Substitutions in a minibinder against Armadillo repeat-containing protein 7

The target was Armadillo repeat-containing protein 7.

Target sequence: MWKKGSSEGSDRFEYLQTLVTEFQDTDSDEAREQVLANLANFAYDPKNMEHLRELQVPDLFLDMLTEENDNFVEFGMGGLCNLSMDPECRRVILESRGISLVTNCLSSRREETVLSAITTLMNLATPSSRSEIADPAVLQCMLRFSLSESPRLRSLAAVFLQDCCTAEQAARAERQMTQGRQTAVGIPLPEIPHPEN

Starting binder sequence: MIIITIYGNFLPAYILKRIIEKMEKSGSDDDEEAEEILEAYKDDLKEWLKEEGDWEYIKEILKSMGGDDEYVEIVIELLERILE

Co-folded model of the target and the binder:
């Protein structure tokens, strides 16, 4: 659908408006899922970005990231991934605490949600946001993903670590993971260790 | 009447963009790491291509994302071989 791009701008805007209105008005979770999936698909085509931004669809997808319905989260995260290619949508996402919300999706049990979250974080990395993107907790997640049995997670996490942080930041995050494990050899206070082992 | 189908996923296009950038930097069209990444995403790339149906449109997307024309062509040729 989106790849054929045949509608005039005002016709497309009215259709997208109808989808957003249906999402807001319906009582059906199934209908909401269908509308979210459709909106996420429209977010793939650069021609729709201005319309979606005007309709506040970036904020709608961000609201989905805290829902209990895993489909809402996945479709919202996938939509944000698509929107993050647009510079103005990136600005909206960054201004709406999007880095924090997207980062929380790294713990999702759905690989598709995690992959979309990693990609979105990489797209959100600008000169001004890079220090927030390269947060130690995020880097620790990427280091763990880089050892994943999933080839998709492993390869995407490796790309993140190459592109979104310095080698020093990655090394620091790795040390923090190791030190956490090594501090487990310490004895709880106030006990004195017995090193005869 | 269930119509939940996710066709547009930017992940395949992003992966191709990153591969193009790596090849541009190395100046090589024989990048083993690029082939490993493409193989990891082979099924996603097949699904994306099935929905797009047009290599020229895919090239246009990659170029609009900043891909150098030469390396976009190289990556598409590599992708064609991998998907065959």
């Amino acid at each position: 659908m989106w790849k054929k791009g045949s509608s005039e701008g005002s016709d497309r805007f009215e259709y997208l408006q109808t989808l957003v209105t249906e999402f807001q008005d319906t009582d059906s979770d199934e209908a909401r899922e269908q509308v979210l999936a459709n909106l996420a698909n429209f977010a793939y085509d650069p021609k729709n970005m201005e319309h979606l931004r005007e309709l506040q669809v970036p904020d709608l997808f961000l609201d989905m990231l805290t829902e209990e319905n895993d489909n809402f989260v996945e479709f919202g995260m996938g939509g944000l991934c698509n929107l993050s290619m647009d510079p103005e949508c990136r600005r909206v996402i960054l201004e709406s605490r999007g880095i924090s919300l997207v980062t929380n999706c790294l713990s999702s049990r759905r690989e598709e949600t995690v992959l979309s979250a990693i990609t979105t974080l990489m797209n959100l990395a600008t000169p001004s946001s890079r220090s927030e993107i390269a947060d130690p907790a995020v880097l620790q997640c990427m280091l763990r993903f880089s050892l994943s049995e999933s080839p998709r997670l492993r390869s995407l996490a490796a790309v993140f670590l190459q592109d979104c942080c310095t080698a020093e930041q990655a090394a620091r995050a790795e040390r923090q993971m190791t030190q956490g494990r090594q501090t487990a050899v310490g004895i709880p206070l106030p006990e004195i260790p017995h090193p005869e082992n | 009447m269930i119509i939940i189908t996710i066709y547009g996923n930017f992940l395949p296009a992003y992966i191709l963009k990153r591969i193009i950038e790596k090849m541009e930097k190395s100046g090589s069209d024989d990048d083993e790491e690029a082939e490993e990444i493409l193989e990891a995403y082979k099924d996603d790339l097949k699904e994306w291509l099935k929905e797009e149906g047009d290599w020229e449109y895919i090239k246009e997307i990659l170029k609009s994302m900043g891909g150098d024309d030469e390396y976009v062509e190289i990556v598409i040729e590599l992708l064609e071989r991998i998907l065959e």

All structures and binding changes below were computed predictions, and none was measured.

The first design carried R18->H/E52->R, and its predicted affinity was seemingly about the same as the starting binder's. H18 stayed against target V159 but traded arginine's salt bridge with target D163 for a hydrogen bond, while R52 hydrogen-bonded to target Y44. In the shifted pose, binder K22 took over the salt bridge, which may have compensated. The starting binder remained the working design.

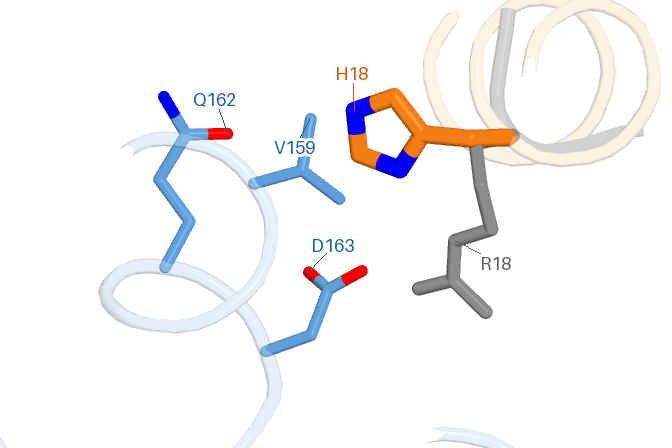
R18->H beside target V159, Q162 and D163, with the old side chain gray, the new one orange and target residues blue. Only one of the repeated predictions is pictured each time, with dashes for its possible hydrogen bonds; the text goes by what most predictions agree on, which may be fewer bonds.

Y14->R/Y57->Q was set against the working design, and its predicted binding was inferior. The variant could not be placed reliably. Binder Y57 had only grazed the target, whereas Y14, in helix 1, had rested on target T119, M122 and N123, so losing that ring was the likelier cause.

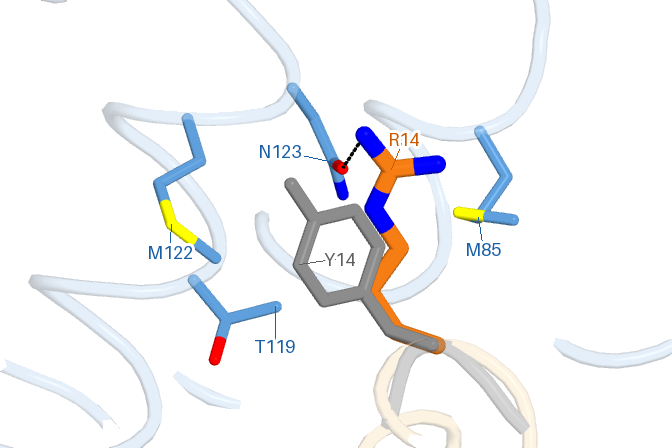
Y14->R with target M85, T119, M122 and N123.

For G8->K/Y41->F, the computed binding outlook was likely positive. In the binder's opening loop, K8 gained a backbone hydrogen bond to target N41 and leaned on target Y44. In helix 2, F41 still lay against target R152, without tyrosine's hydrogen bond to that residue's backbone. The hydroxyl therefore seemed dispensable, although neither substitution could be credited alone. Both entered the working design.

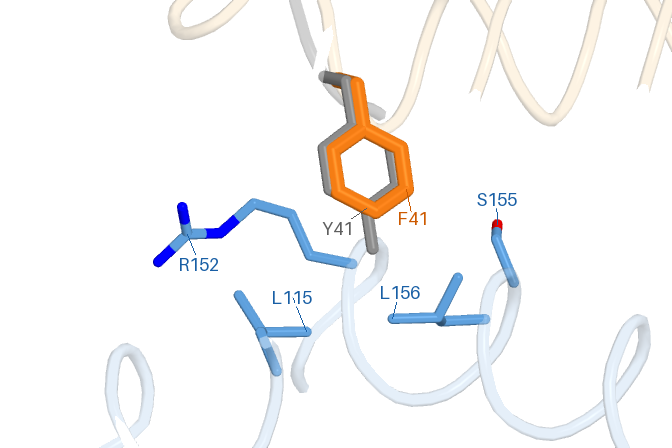
Y41->F with target L115, R152, S155 and L156.

M1->L/I61->L made essentially no difference to modelled binding. Binder M1, at the chain's start, and I61, in helix 3, had only brushed target E30 and Y44 respectively, and neither leucine found a lasting contact. The pair was dropped.

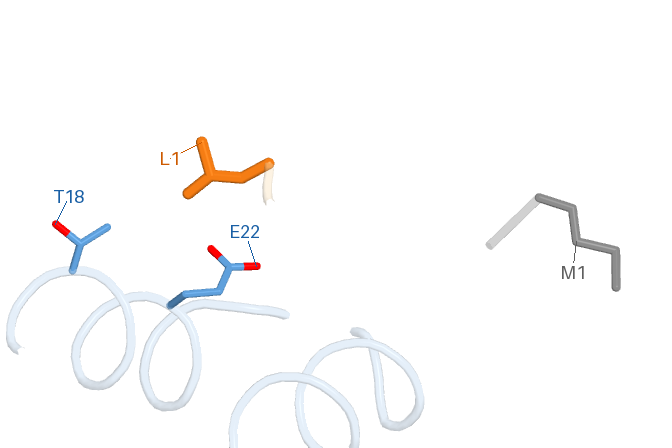
M1->L near target T18 and E22, with the old binder overlaid on the new pose.

Assuming the binder acquired K8->V/F10->R, the complex was expected to be about as stable as before. V8 kept the backbone hydrogen bond to target N41 but left target Y44. R10 stayed on that tyrosine while losing phenylalanine's contacts with target M85 and N82. The contacts did not explain why these losses cost so little, and the working design stood.

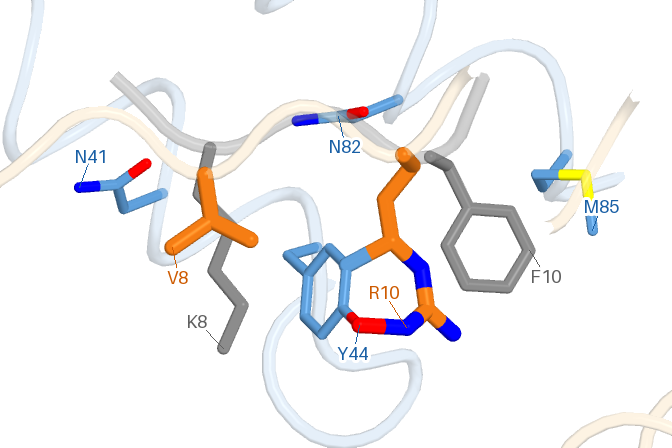
F10->R and K8->V with target N41, Y44, N82 and M85.

With K22->T/A40->D, predicted affinity appeared lower than the working design's. The shorter T22 lost lysine's hydrogen bond to target Q162. In helix 2, D40 stayed against target P151 and added a hydrogen bond to target S155, and the pose moved. Either the lost bond or the cost of stripping water from a carboxylate could have outweighed that gain.

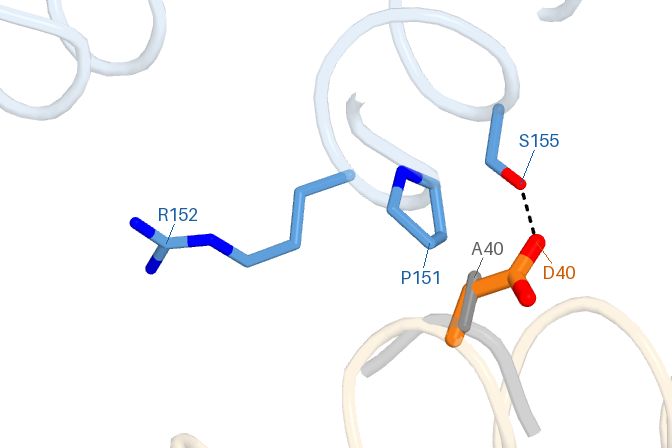
A40->D with target P151, R152 and S155.

I4->L/N9->Q was compared with the working design, and its computed binding was nearly indistinguishable. L4 lost isoleucine's contact with target Q34, and Q9 found no stable partner. The backbone hydrogen bond to target N41 passed from binder K8 to Y7, suggesting an adaptable loop. Neither substitution was kept.

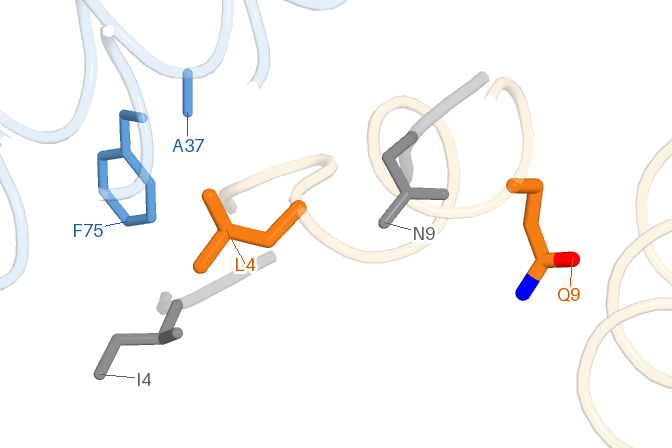
I4->L and N9->Q with target A37 and F75, the old binder overlaid on the new pose.

The predicted binding outlook for I4->Y/L11->H/F41->E was strongly negative, and no dependable pose emerged. Binder I4 had touched target Q34, L11 had sat on target L115 and T119, and F41 on target R152. Putting polar groups in place of the last two plausibly disrupted hydrophobic packing, even with an arginine nearby for the glutamate, but the effects could not be separated.

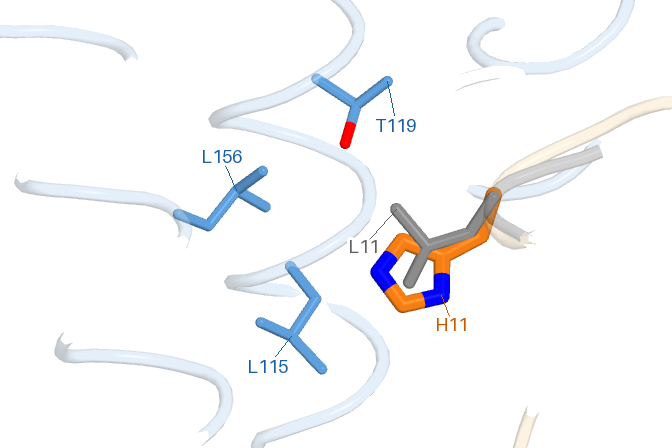
L11->H with target L115, T119 and L156, the variant overlaid on the earlier design's pose.

F10->L/F41->L made predicted binding much weaker, and the binder's placement was again uncertain. The substitutions removed one ring from target Y44 and M85 and another from target R152. Since leucine is also hydrophobic, shape probably mattered at one or both sites.

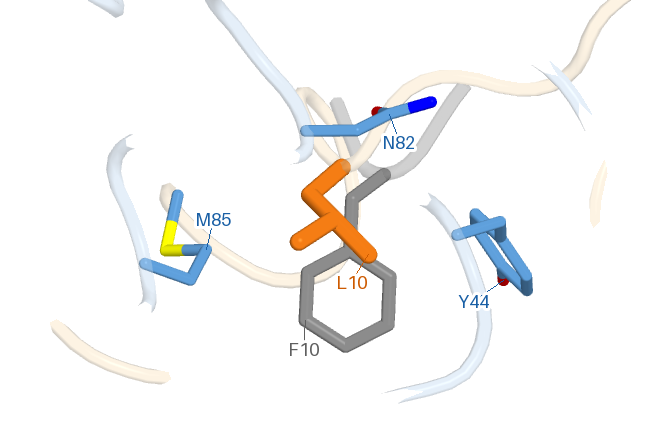
F10->L with target Y44, N82 and M85.

If the binder took on E51->L/I61->H, the complex was predicted to be more stable. L51, in helix 2, settled against target Y44, where glutamate had made no lasting contact, while H61 stayed clear of the target. The pose shifted, and the backbones of binder T5 and Y7 gained hydrogen bonds to target N41. Both the nonpolar contact and the reseated loop may have helped. This became the working design.

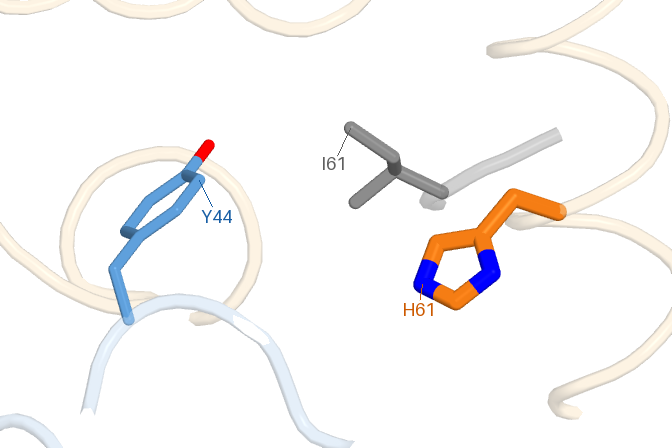
I61->H with target Y44.

The E33->N/L51->S design seemingly matched the working design in predicted affinity. N33 preserved glutamate's hydrogen bond to target Q162, while S51 lost contact with target Y44. The loop rearranged, bringing binder Y7 onto target A40 and F75. Leucine at binder position 51 thus looked replaceable, but the working design was left unchanged.

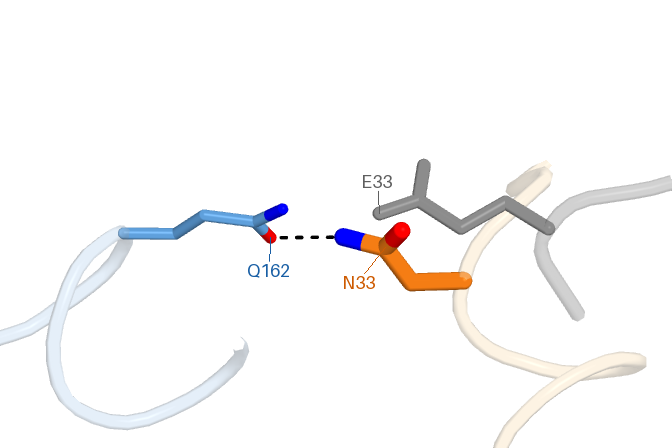
E33->N with target Q162.

Set against the working design, E36->R/F41->V was far inferior in predicted binding. Binder E36 had only skimmed target S155, and R36 held nothing. V41 no longer reached target R152, and in the altered pose binder F10, L11 and R18 lost contacts too. With the earlier glutamate and leucine designs, this pointed to a need for a ring at binder position 41, though each had carried other substitutions.

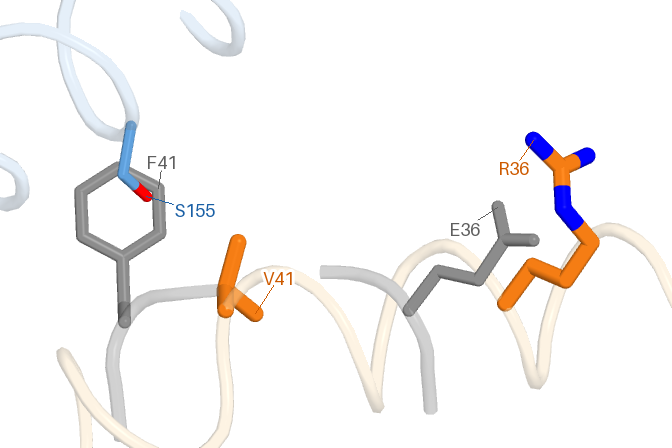
F41->V and E36->R with target S155, the old binder overlaid on the new pose.

For K22->A/E52->R, the modelled binding outlook was likely negative. A22 gave up the hydrogen bond to target Q162, R52 gave up the one to target Y44, and binder R18 lost its salt bridge with target D163. New contacts from binder Y14 and E21 apparently did not compensate. R52 had reached the target in the first design, so its effect probably depended on context.

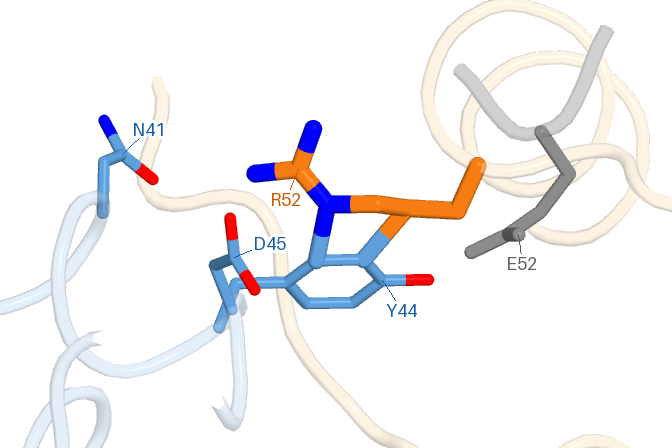
E52->R with target N41, Y44 and D45.

I2->P/F10->A made predicted binding stronger. P2 largely withdrew from target Q34. Binder F10 had by now rested only on target M85, whereas A10 fitted against target C81, N82 and M85, with a backbone hydrogen bond to N82. Binder Y14 also reached that methionine. The small side chain may have let helix 1 sit closer, although proline could have contributed. Both were kept, and the result cast further suspicion on F41->L in the earlier leucine pair.

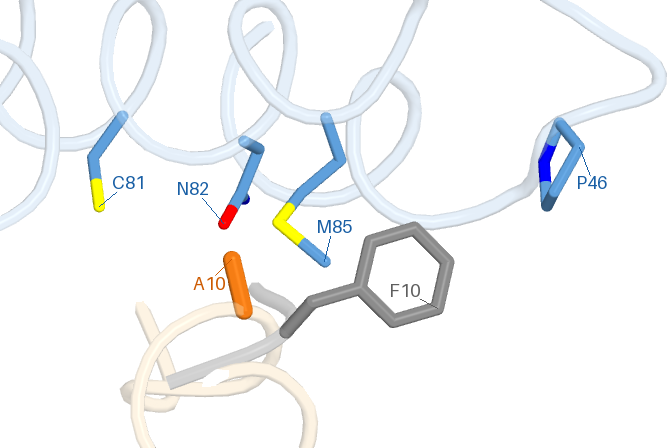
F10->A with target P46, C81, N82 and M85.

Assuming the binder acquired Y14->L/D44->Q, the complex was expected to be less stable. L14 retained target T119 and N123 but lost target M85 and M122, which the larger ring had covered. Q44 reduced the salt bridge with target R152 to a hydrogen bond. Removing the charge repulsion with target E112 apparently did not repay those losses.

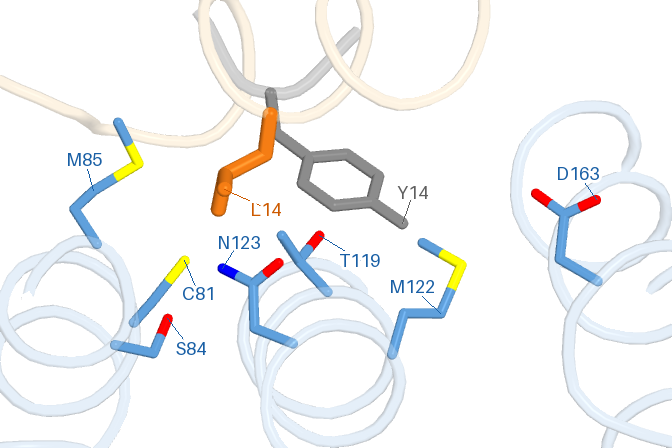
Y14->L with target C81, S84, M85, T119, M122, N123 and D163.

With I6->V/Y7->V/A13->M, predicted affinity was seemingly higher than the working design's. V6 added target A37 and G78 to isoleucine's contacts with target A40 and F75, suggesting that a compact side chain fitted better among these mostly small residues. V7 kept the backbone hydrogen bond to target N41, added one to target N82 and touched target Y44. The longer M13 reached target M85, which alanine had not. Binder L11 lost some packing, but the substitutions were carried forward together.

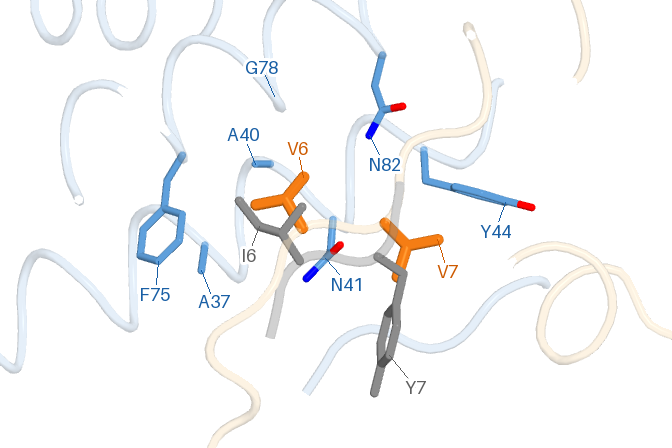
I6->V and Y7->V with target A37, A40, N41, Y44, F75, G78 and N82.

I37->L/A40->D was weighed against the working design, and its computed binding was inferior. L37 loosened isoleucine's contact with target S155, while D40 hydrogen-bonded to that serine. Binder F41 also came away from target L115, so the polar bond may have come at the expense of helix 2 packing.

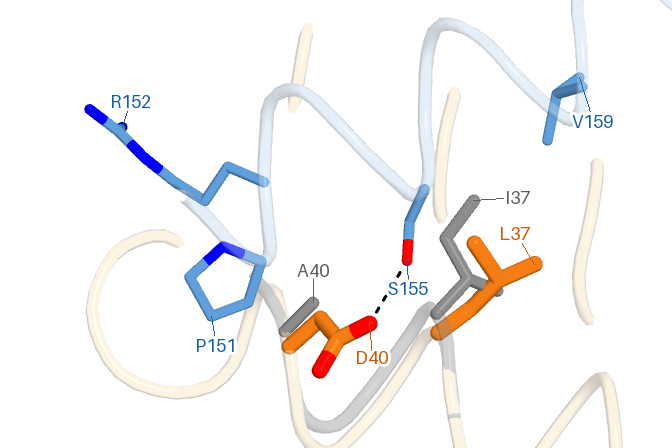
A40->D and I37->L with target P151, R152, S155 and V159.

The predicted binding outlook for N9->F/A40->D was likely negative. F9 kept the backbone hydrogen bond to target N82 but lost asparagine's bond to the backbone of target Y44 and its contact with target M85. Binder W48 also lost its hydrogen bond to that tyrosine. D40 again bonded to target S155, yet every design containing it had fared worse, which implicated the aspartate without isolating it.

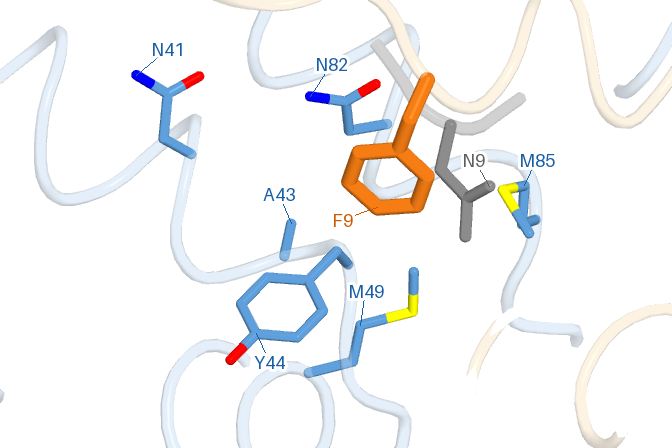
N9->F with target N41, A43, Y44, M49, N82 and M85.

The best design overall combined I2->P/I6->V/Y7->V/G8->K/F10->A/A13->M/Y41->F/E51->L/I61->H. It was predicted to bind far better than the starting binder, with a confidently modelled interface.

Final binder sequence: MPIITVVKNALPMYILKRIIEKMEKSGSDDDEEAEEILEAFKDDLKEWLKLEGDWEYIKEHLKSMGGDDEYVEIVIELLERILE

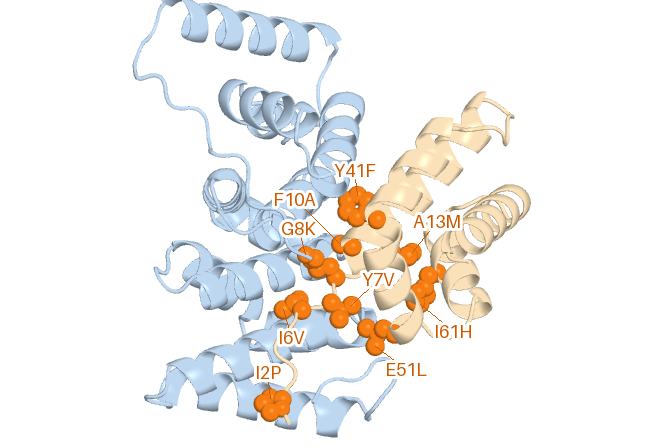
The whole final complex, with the target pale blue, the binder pale orange and side chains that differ from the start as orange spheres.

The predictions favored a binder loop whose backbone hydrogen-bonded to target N41 and N82, with compact hydrophobic residues at binder positions 6 and 7. In the final model, binder K8 paired with target E112, and binder N9 bonded to the backbone of target Y44. In helix 1, they favored a small residue at 10 and methionine at 13 against target M85, tyrosine at 14 over target M122, and a positive charge, supplied by R18, near target D163.

In helix 2, the clearest predicted preference was an aromatic ring at 41 against target L115, R152 and L156. It was accompanied by alanine at 40 on target P151, aspartate at 44 paired with target R152, and binder W48, L51 and E52 around target Y44. The predictions disfavored designs that removed the ring at binder position 14 or 41, put aspartate at 40, or shortened K22. Because substitutions were always made in groups, each of these preferences remained an inference.